# Mutations in a nanobody designed against co-chaperonin GroES

Target, co-chaperonin GroES (Terrabacteria group): MIRPLEDYVVLSVKKEEKTTVSGIILATEDKDKPAMGKVISIGPKVENIKVNDEVIYQSYAGTKVKLDEVEYLLVQSKNILAIVEK

Starting nanobody, numbered sequentially along the chain: DVQLVESGGGLVQPGGSLRLSCAASGDIRRIVQMGWYRQAPGKQRELVATINRGGTADYADSVKGRFTISRDNAKNTVYLQMNSLRPEDTAVYYCNALSIGEGALYYDYWGQGTLVTVSS

Folding the sequences together gives this model.
Amino acid sequence: MIRPLEDYVVLSVKKEEKTTVSGIILATEDKDKPAMGKVISIGPKVENIKVNDEVIYQSYAGTKVKLDEVEYLLVQSKNILAIVEK
Amino acid sequence: DVQLVESGGGLVQPGGSLRLSCAASGDIRRIVQMGWYRQAPGKQRELVATINRGGTADYADSVKGRFTISRDNAKNTVYLQMNSLRPEDTAVYYCNALSIGEGALYYDYWGQGTLVTVSS
Repeated sequence: MIRPLEDYVVLSVKKEEKTTVSGIILATEDKDKPAMGKVISIGPKVENIKVNDEVIYQSYAGTKVKLDEVEYLLVQSKNILAIVEK
Repeated sequence: DVQLVESGGGLVQPGGSLRLSCAASGDIRRIVQMGWYRQAPGKQRELVATINRGGTADYADSVKGRFTISRDNAKNTVYLQMNSLRPEDTAVYYCNALSIGEGALYYDYWGQGTLVTVSS
């Protein structure tokens, strides 16, 4: 298990759902598109974000880390744009 | 696939205690968090408690100080000790496991639920 420092957040990625008319073209556009994820752990300086929140984040800003067969995504909280409310 | 089997539900008087168990089996190596949710009749399913692989627990405000989640890594089992039970705790309790696979994609797995009734 990874314990983030400072204002880092450990995320997991939500599978993207598409009802698509043109799949190949959409895959090229997805590089810069914000993505959705679930918060796994938060650093000590993170505010207003909790474990288990669903969030929208800048997809290019994360760093993937594999530990014990699990892939994690580390993102600074400044690159988390919104919390998805139920 | 992951299978989750809950046990320990039942009828209890207000102020009483119950202990729920959830055993995980199958492809458990990627489970990073397990927890308990509950759903009362006519209400939405709500988070009760979670515990991650490192042993860090998190609780809903409504159960803090009364409920304790714990994990036995050797048995791949999580427990929910419920003390000072109130009628508002009456619900079906569901075990949840969060698995993270390739590409950091997450998957939720659910048990079938165990009924807890708190009534005189």

All structures were computed, and every effect on binding is a prediction from the modelled interface rather than a measurement.

## CDR1 beside target Glu69 and Val70

The first variant changed Arg30 to Ile in CDR1 of the starting design, which served as the initial reference. The arginine only grazed target Glu69 and Val70. The mutation was expected to hurt binding and was dropped. Ile30 did pack against both residues, and binder Ile100 gained contact with target Tyr72, so lost packing did not explain the result. Removing a positive charge near the acidic Glu69 may have cost more than the new contacts returned.

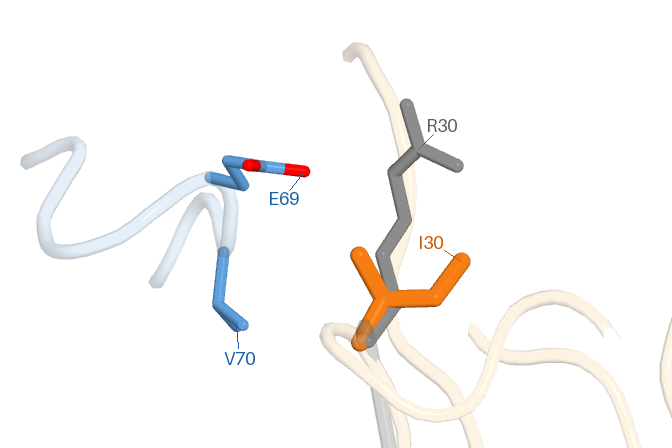
Arg30 to Ile beside target Glu69 and Val70, with the old side chain in gray, the new one in orange and target residues in blue. Only one of the repeated predictions is pictured each time, with dashes for its possible hydrogen bonds; only those that persist from model to model count as bonds in the text.

## CDR3 along the target's strands

In CDR3, Asp108 to Phe replaced the binder's side of a salt bridge with target Lys38. This was expected to hurt badly, and the reference was retained. The variant could not be placed on the target with confidence. A bulky, uncharged ring probably made a poor neighbour for the lysine, although the effects of size and charge could not be separated.

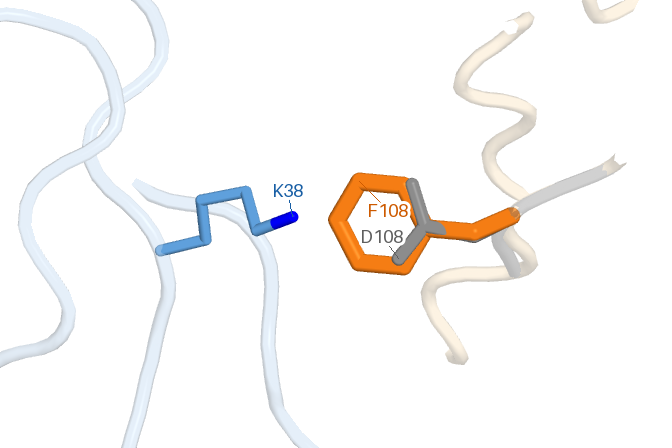
Asp108 to Phe near target Lys38, with the variant laid onto the reference pose.

Tyr106 to Gln altered a CDR3 residue that lay against target Ser12, Val13, Lys14 and Lys38 and formed a backbone-to-backbone hydrogen bond with Val13. The change was expected to help, and this variant became the reference. Gln106 kept the backbone bond and the packing on Ser12 and Lys14, and added a hydrogen bond to Ser12. Elsewhere, binder Tyr37 and Asp58 gained hydrogen bonds to target Lys38 and Asn52, respectively, and binder Leu98 reached target Ile40. Binder Val32, Ile100 and Ala104 gave up some packing. The slimmer amide probably suited this polar patch and may have left Lys38 freer to take other partners.

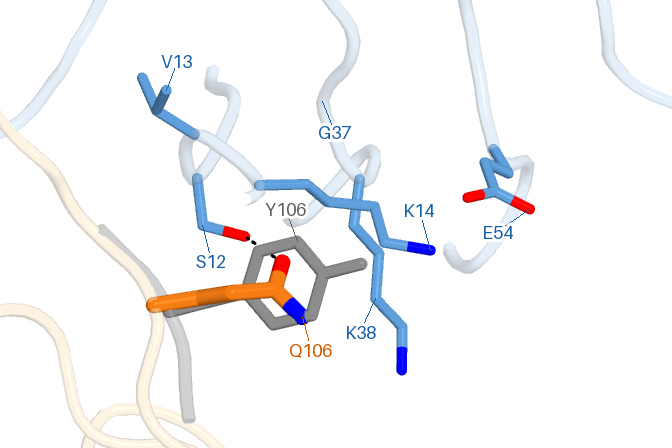
Tyr106 to Gln among target Ser12, Val13, Lys14 and Lys38.

The neighbouring mutation, Leu105 to Ile, reshaped a side chain that rested on target Val13 and Lys15. No real change in binding was expected, so leucine stayed. Ile105 made only faint contact with those residues, while binder Gln106 began to pack on Val13. Either that contact compensated, or a close fit at position 105 mattered little.

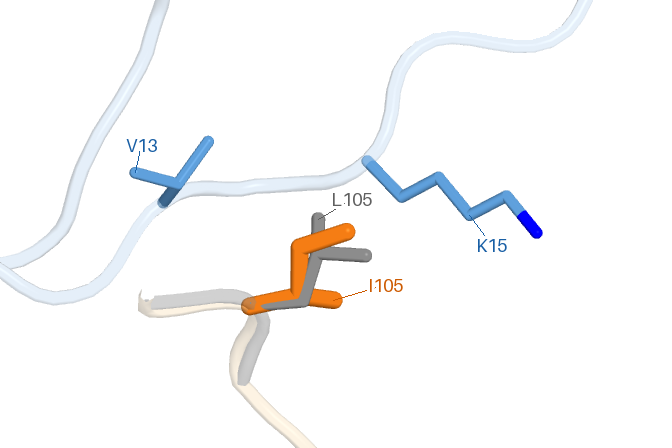
Leu105 to Ile next to target Val13 and Lys15.

Ile100 to Val shortened a CDR3 side chain that packed against target Ser12 and Val70. The variant was expected to bind about as well as the reference and was not adopted. Val100 still touched Val70 but no longer reached Ser12. Binder Gln106 gained packing on target Val13, while binder Asn52 and Leu98 lost theirs on target Met1 and Lys38. Keeping an aliphatic group against Val70 seemed enough to hold the interface at the same level.

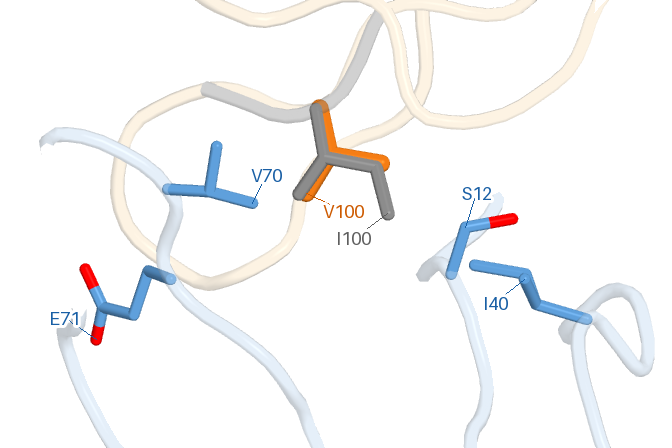
Ile100 to Val with target Ser12, Ile40, Val70 and Glu71.

Gly103 to Leu added a side chain at a CDR3 position whose backbone was hydrogen-bonded to target Glu71. The mutation was expected neither to help nor to hurt, and the reference stood. Leu103 preserved that bond and made no new contact. The position appeared to act through its main chain, with room for a leucine but no use for it.

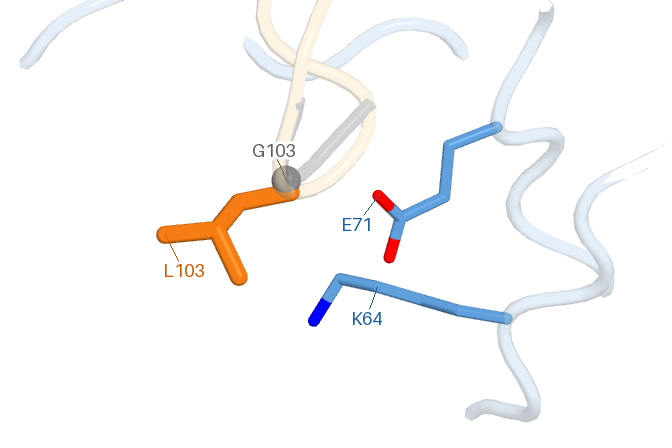
Gly103 to Leu near target Lys64 and Glu71.

Near the start of CDR3, Leu98 to Ile moved the branch point of a side chain that leaned on target Lys38 and Ile40. The expected effect was negligible, and the mutation was not kept. Ile98 held on to Lys38 but lost Ile40, which suggested that the Ile40 contact was dispensable.

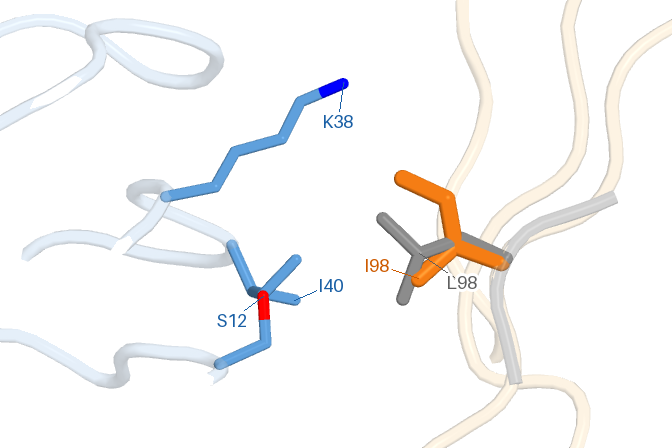
Leu98 to Ile facing target Ser12, Lys38 and Ile40.

## CDR2 and CDR1 at target Met1 and Glu69

The binder's Asn52, in CDR2, lay against target Met1, and the next variant changed this Asn52 to Ile. The mutation was expected to help, so it joined Gln106 in a new reference. Ile52 also packed on Met1, and binder Gln33 gained a hydrogen bond to target Lys38. A hydrocarbon side chain was probably a better match than an amide for the nonpolar methionine, though the added bond may also have contributed.

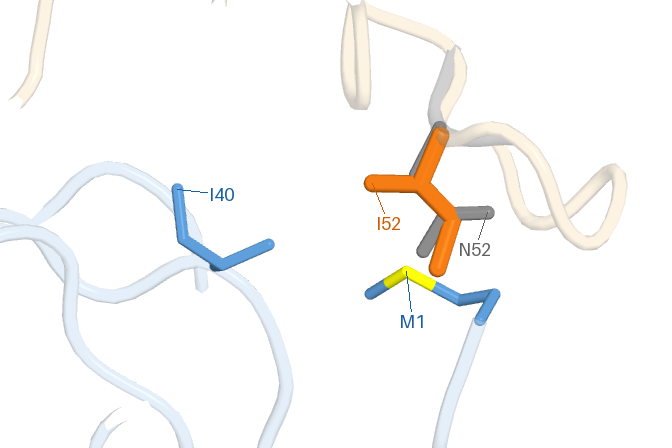
Binder Asn52 to Ile beside target Met1 and Ile40.

Arg29 to Ser, in CDR1, removed the positive charge from a salt bridge with target Glu69. Binding was expected to stay much the same, and arginine was retained. Ser29 formed a hydrogen bond with the same glutamate. A small neutral donor apparently served as well as the ion pair, perhaps because the pair was exposed to water.

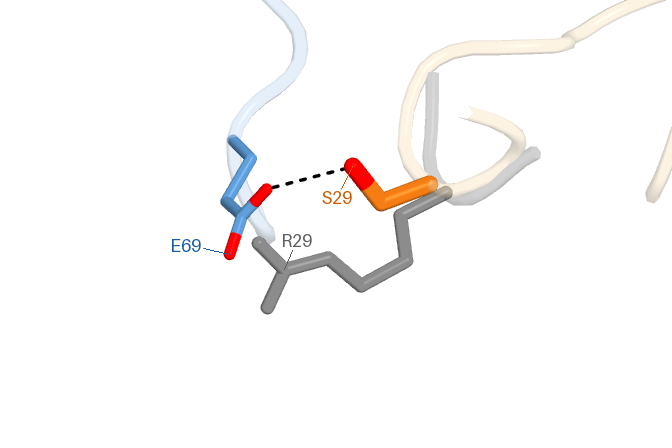
Arg29 to Ser opposite target Glu69.

## The middle of CDR3 at target Val13 and Lys15

Ala104 to Thr enlarged a residue that paired with target Val13 through a hydrogen bond between their backbones. It was expected to hurt severely and was discarded. The backbone bond survived, and Thr104 made additional contact with target Lys64, Glu71 and Leu73, so the contacts alone gave no clear cause. The branched side chain may have crowded the site or buried its hydroxyl without a partner.

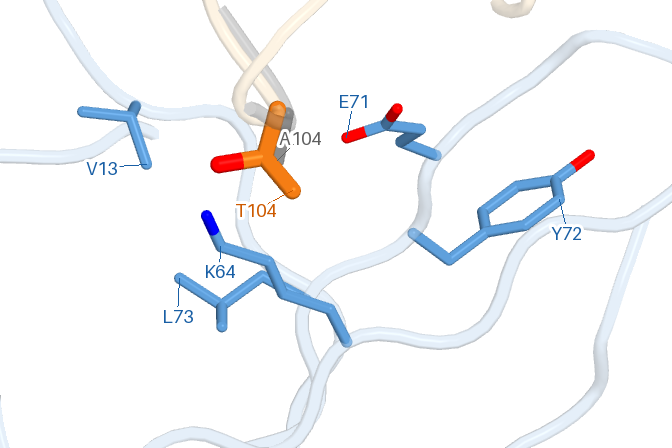
Ala104 to Thr surrounded by target Val13, Lys64, Glu71, Tyr72 and Leu73.

Leu105 to Glu placed a negative charge where the leucine had covered target Val13 and Lys15. This variant was expected to hurt binding, leaving the reference as it was. Glu105 packed on Lys15 and formed a salt bridge with it, but lost Val13. Isoleucine had been tolerated here with little contact, so the problem was more likely the charge than the lost packing. The salt bridge may not have repaid the cost of drawing a carboxylate out of water beside a valine.

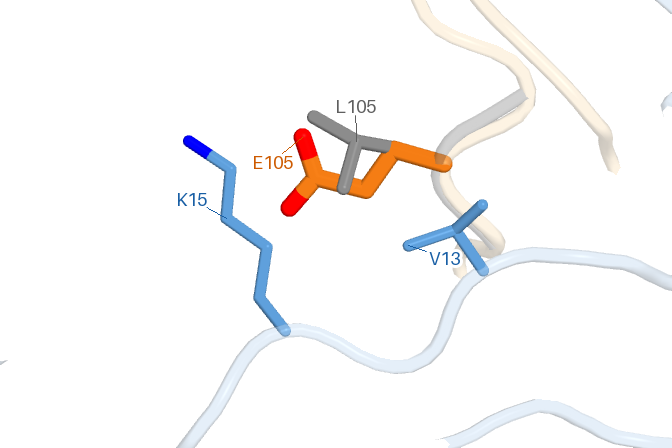
Leu105 to Glu next to target Val13 and Lys15.

## The patch around target Val70 and Tyr72

Ile100 to Trp put a large aromatic ring in place of the side chain that contacted target Ser12 and Val70. The mutation was expected to hurt greatly and went no further. No reliable binding arrangement emerged for the variant. A space that accepted isoleucine and valine was probably too tight for the rigid indole.

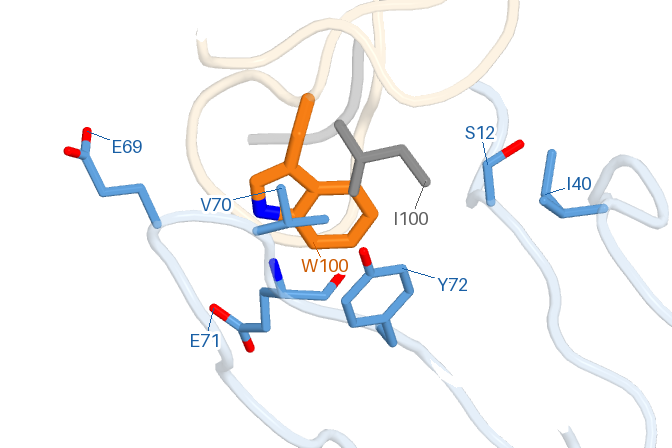
Ile100 to Trp, laid onto the reference pose, with target Ser12, Ile40, Val70 and Tyr72.

In CDR1, Val32 to Ala trimmed another side chain that packed on target Val70. Little difference was expected, and the reference was unchanged. Ala32 only brushed Val70 and Tyr72, and nearby contacts rearranged. Binder Arg53 left target Met1 and hydrogen-bonded to the backbone of target Asp68, binder Ile100 reached target Ile40, and binder Arg30 came close to the like charge of target Lys66. These gains and losses may have roughly cancelled.

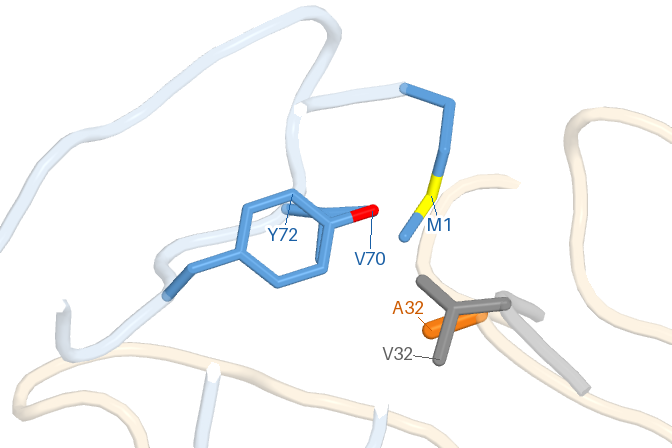
Val32 to Ala near target Met1, Val70 and Tyr72.

Ile100 to Leu kept the size of the side chain touching target Ser12 and Val70 but changed its branching. This was expected to help, and the variant, which also carried Ile52 and Gln106, became the reference. Leu100 retained both contacts and extended to target Tyr72, as did binder Ala104. Binder Val32 lost its packing on Val70, and Gln106 its packing on target Lys14. With its branch farther from the backbone, leucine probably reached the tyrosine better than isoleucine or valine did, without the bulk of tryptophan.

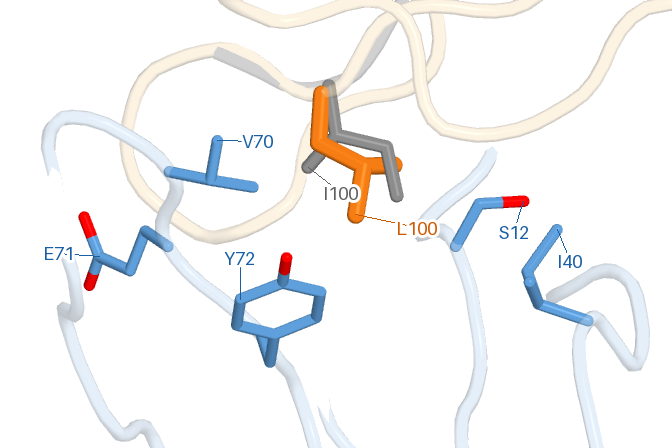
Ile100 to Leu among target Ser12, Ile40, Val70, Glu71 and Tyr72.

## CDR2 and CDR3 at target Met1, Asn52 and Ser12

Arg53 to Phe exchanged a long, charged CDR2 side chain that lay on target Met1 for an aromatic one. The exchange was expected to hurt and was not carried forward. Phe53 scarcely reached Met1, although binder Leu100 picked up target Ile40. The flexible arginine could probably follow the methionine in a way that the stiff ring could not, so greater hydrophobicity brought no benefit.

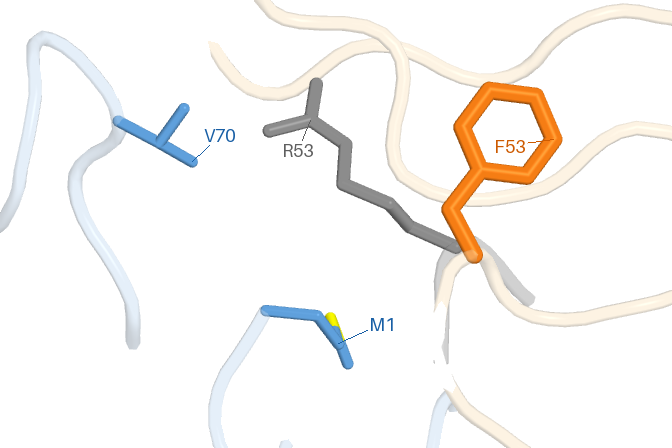
Arg53 to Phe near target Met1 and Val70.

Also in CDR2, Asp58 to Phe replaced a residue that touched target Val51 and hydrogen-bonded to target Asn52. A large loss of binding was expected, and the aspartate stayed. Phe58 still packed on Val51, but the hydrogen bond was gone and the nanobody shifted on the target. Binder Leu98 lost target Lys38, and binder Leu100 lost target Tyr72. The small polar residue probably helped to set the docking geometry, so that replacing it with a ring disturbed CDR3 as well.

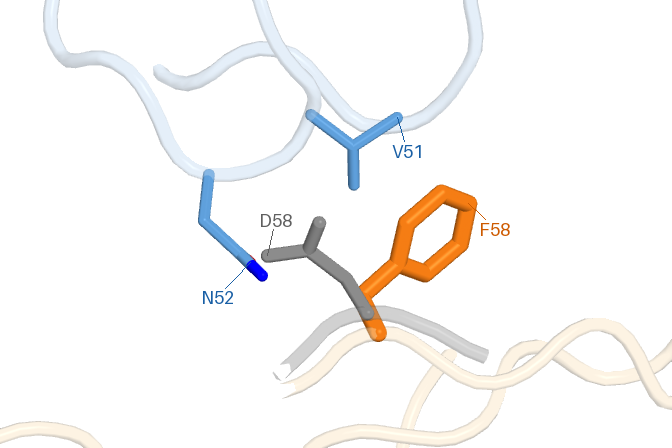
Asp58 to Phe beside target Val51 and Asn52.

Gln106 to Tyr restored the original CDR3 residue, now in the presence of Ile52 and Leu100. The glutamine had packed on and hydrogen-bonded to target Ser12, while its backbone paired with target Val13. The reversion was expected to hurt strongly, so Gln106 was kept. Tyr106 retained the backbone bond and spread across target Ser12, Val13, Lys14 and Lys38, but the bond to Ser12 disappeared, as did the one from binder Gln33 to Lys38. As in the earlier comparison, broad aromatic packing seemed to be worth less here than hydrogen bonds to the serine and lysine.

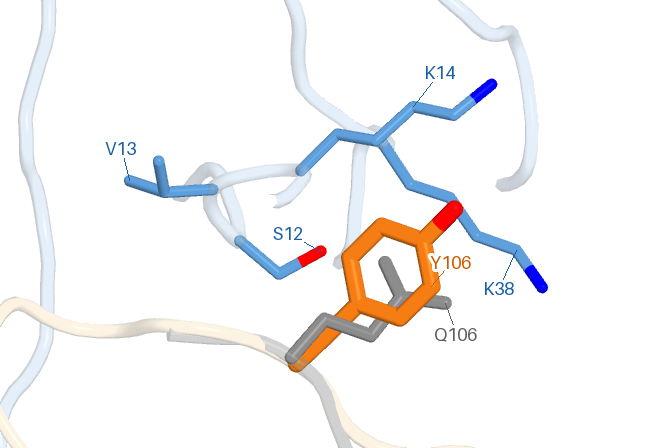
Gln106 to Tyr among target Ser12, Val13, Lys14 and Lys38.

## The complete interface

The best design combined Asn52 to Ile, Ile100 to Leu and Tyr106 to Gln. It was predicted to bind far better than the starting nanobody, and its interface was modelled with confidence.

Final nanobody: DVQLVESGGGLVQPGGSLRLSCAASGDIRRIVQMGWYRQAPGKQRELVATIIRGGTADYADSVKGRFTISRDNAKNTVYLQMNSLRPEDTAVYYCNALSLGEGALQYDYWGQGTLVTVSS

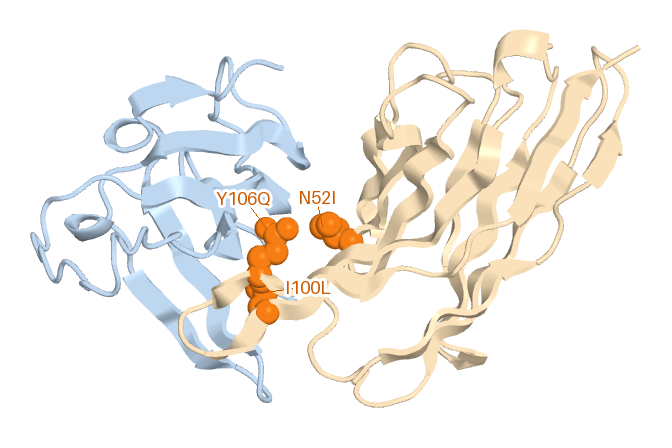
The final complex, with the target in pale blue, the binder in pale orange and the side chains that differ from the start as orange spheres.

## What the predictions favor against GroES

The favored interface was carried largely by CDR3, with backbone hydrogen bonds from binder positions 104 and 106 to target Val13 and from position 103 to target Glu71. Along this loop, the predictions favored a medium aliphatic residue at 100, with leucine best for spanning target Ser12, Val70 and Tyr72. They also favored a small alanine at 104, a nonpolar residue at 105, and glutamine at 106 to bond with Ser12.

Outside CDR3, they favored isoleucine at binder position 52 and the flexible Arg53 against target Met1, along with Asp58 as a polar partner for target Asn52. In the best design, binder Gln33 and Thr50 also bonded to that asparagine, and binder Gln33 and Tyr37 to target Lys38, although none of these three binder residues was mutated. Binder positions 29, 32, 98 and 103 tolerated the substitutions tried.

The predictions argued against the aromatic residues tried at binder positions 53, 58, 100, 106 and 108, and against threonine at 104, glutamate at 105 and isoleucine at 30. Asp108 appeared worth keeping over phenylalanine, even though its initial salt bridge was not among the final contacts. Overall, this target was predicted to reward well-fitted aliphatic side chains and specific hydrogen bonds more than added bulk or extra contacts alone.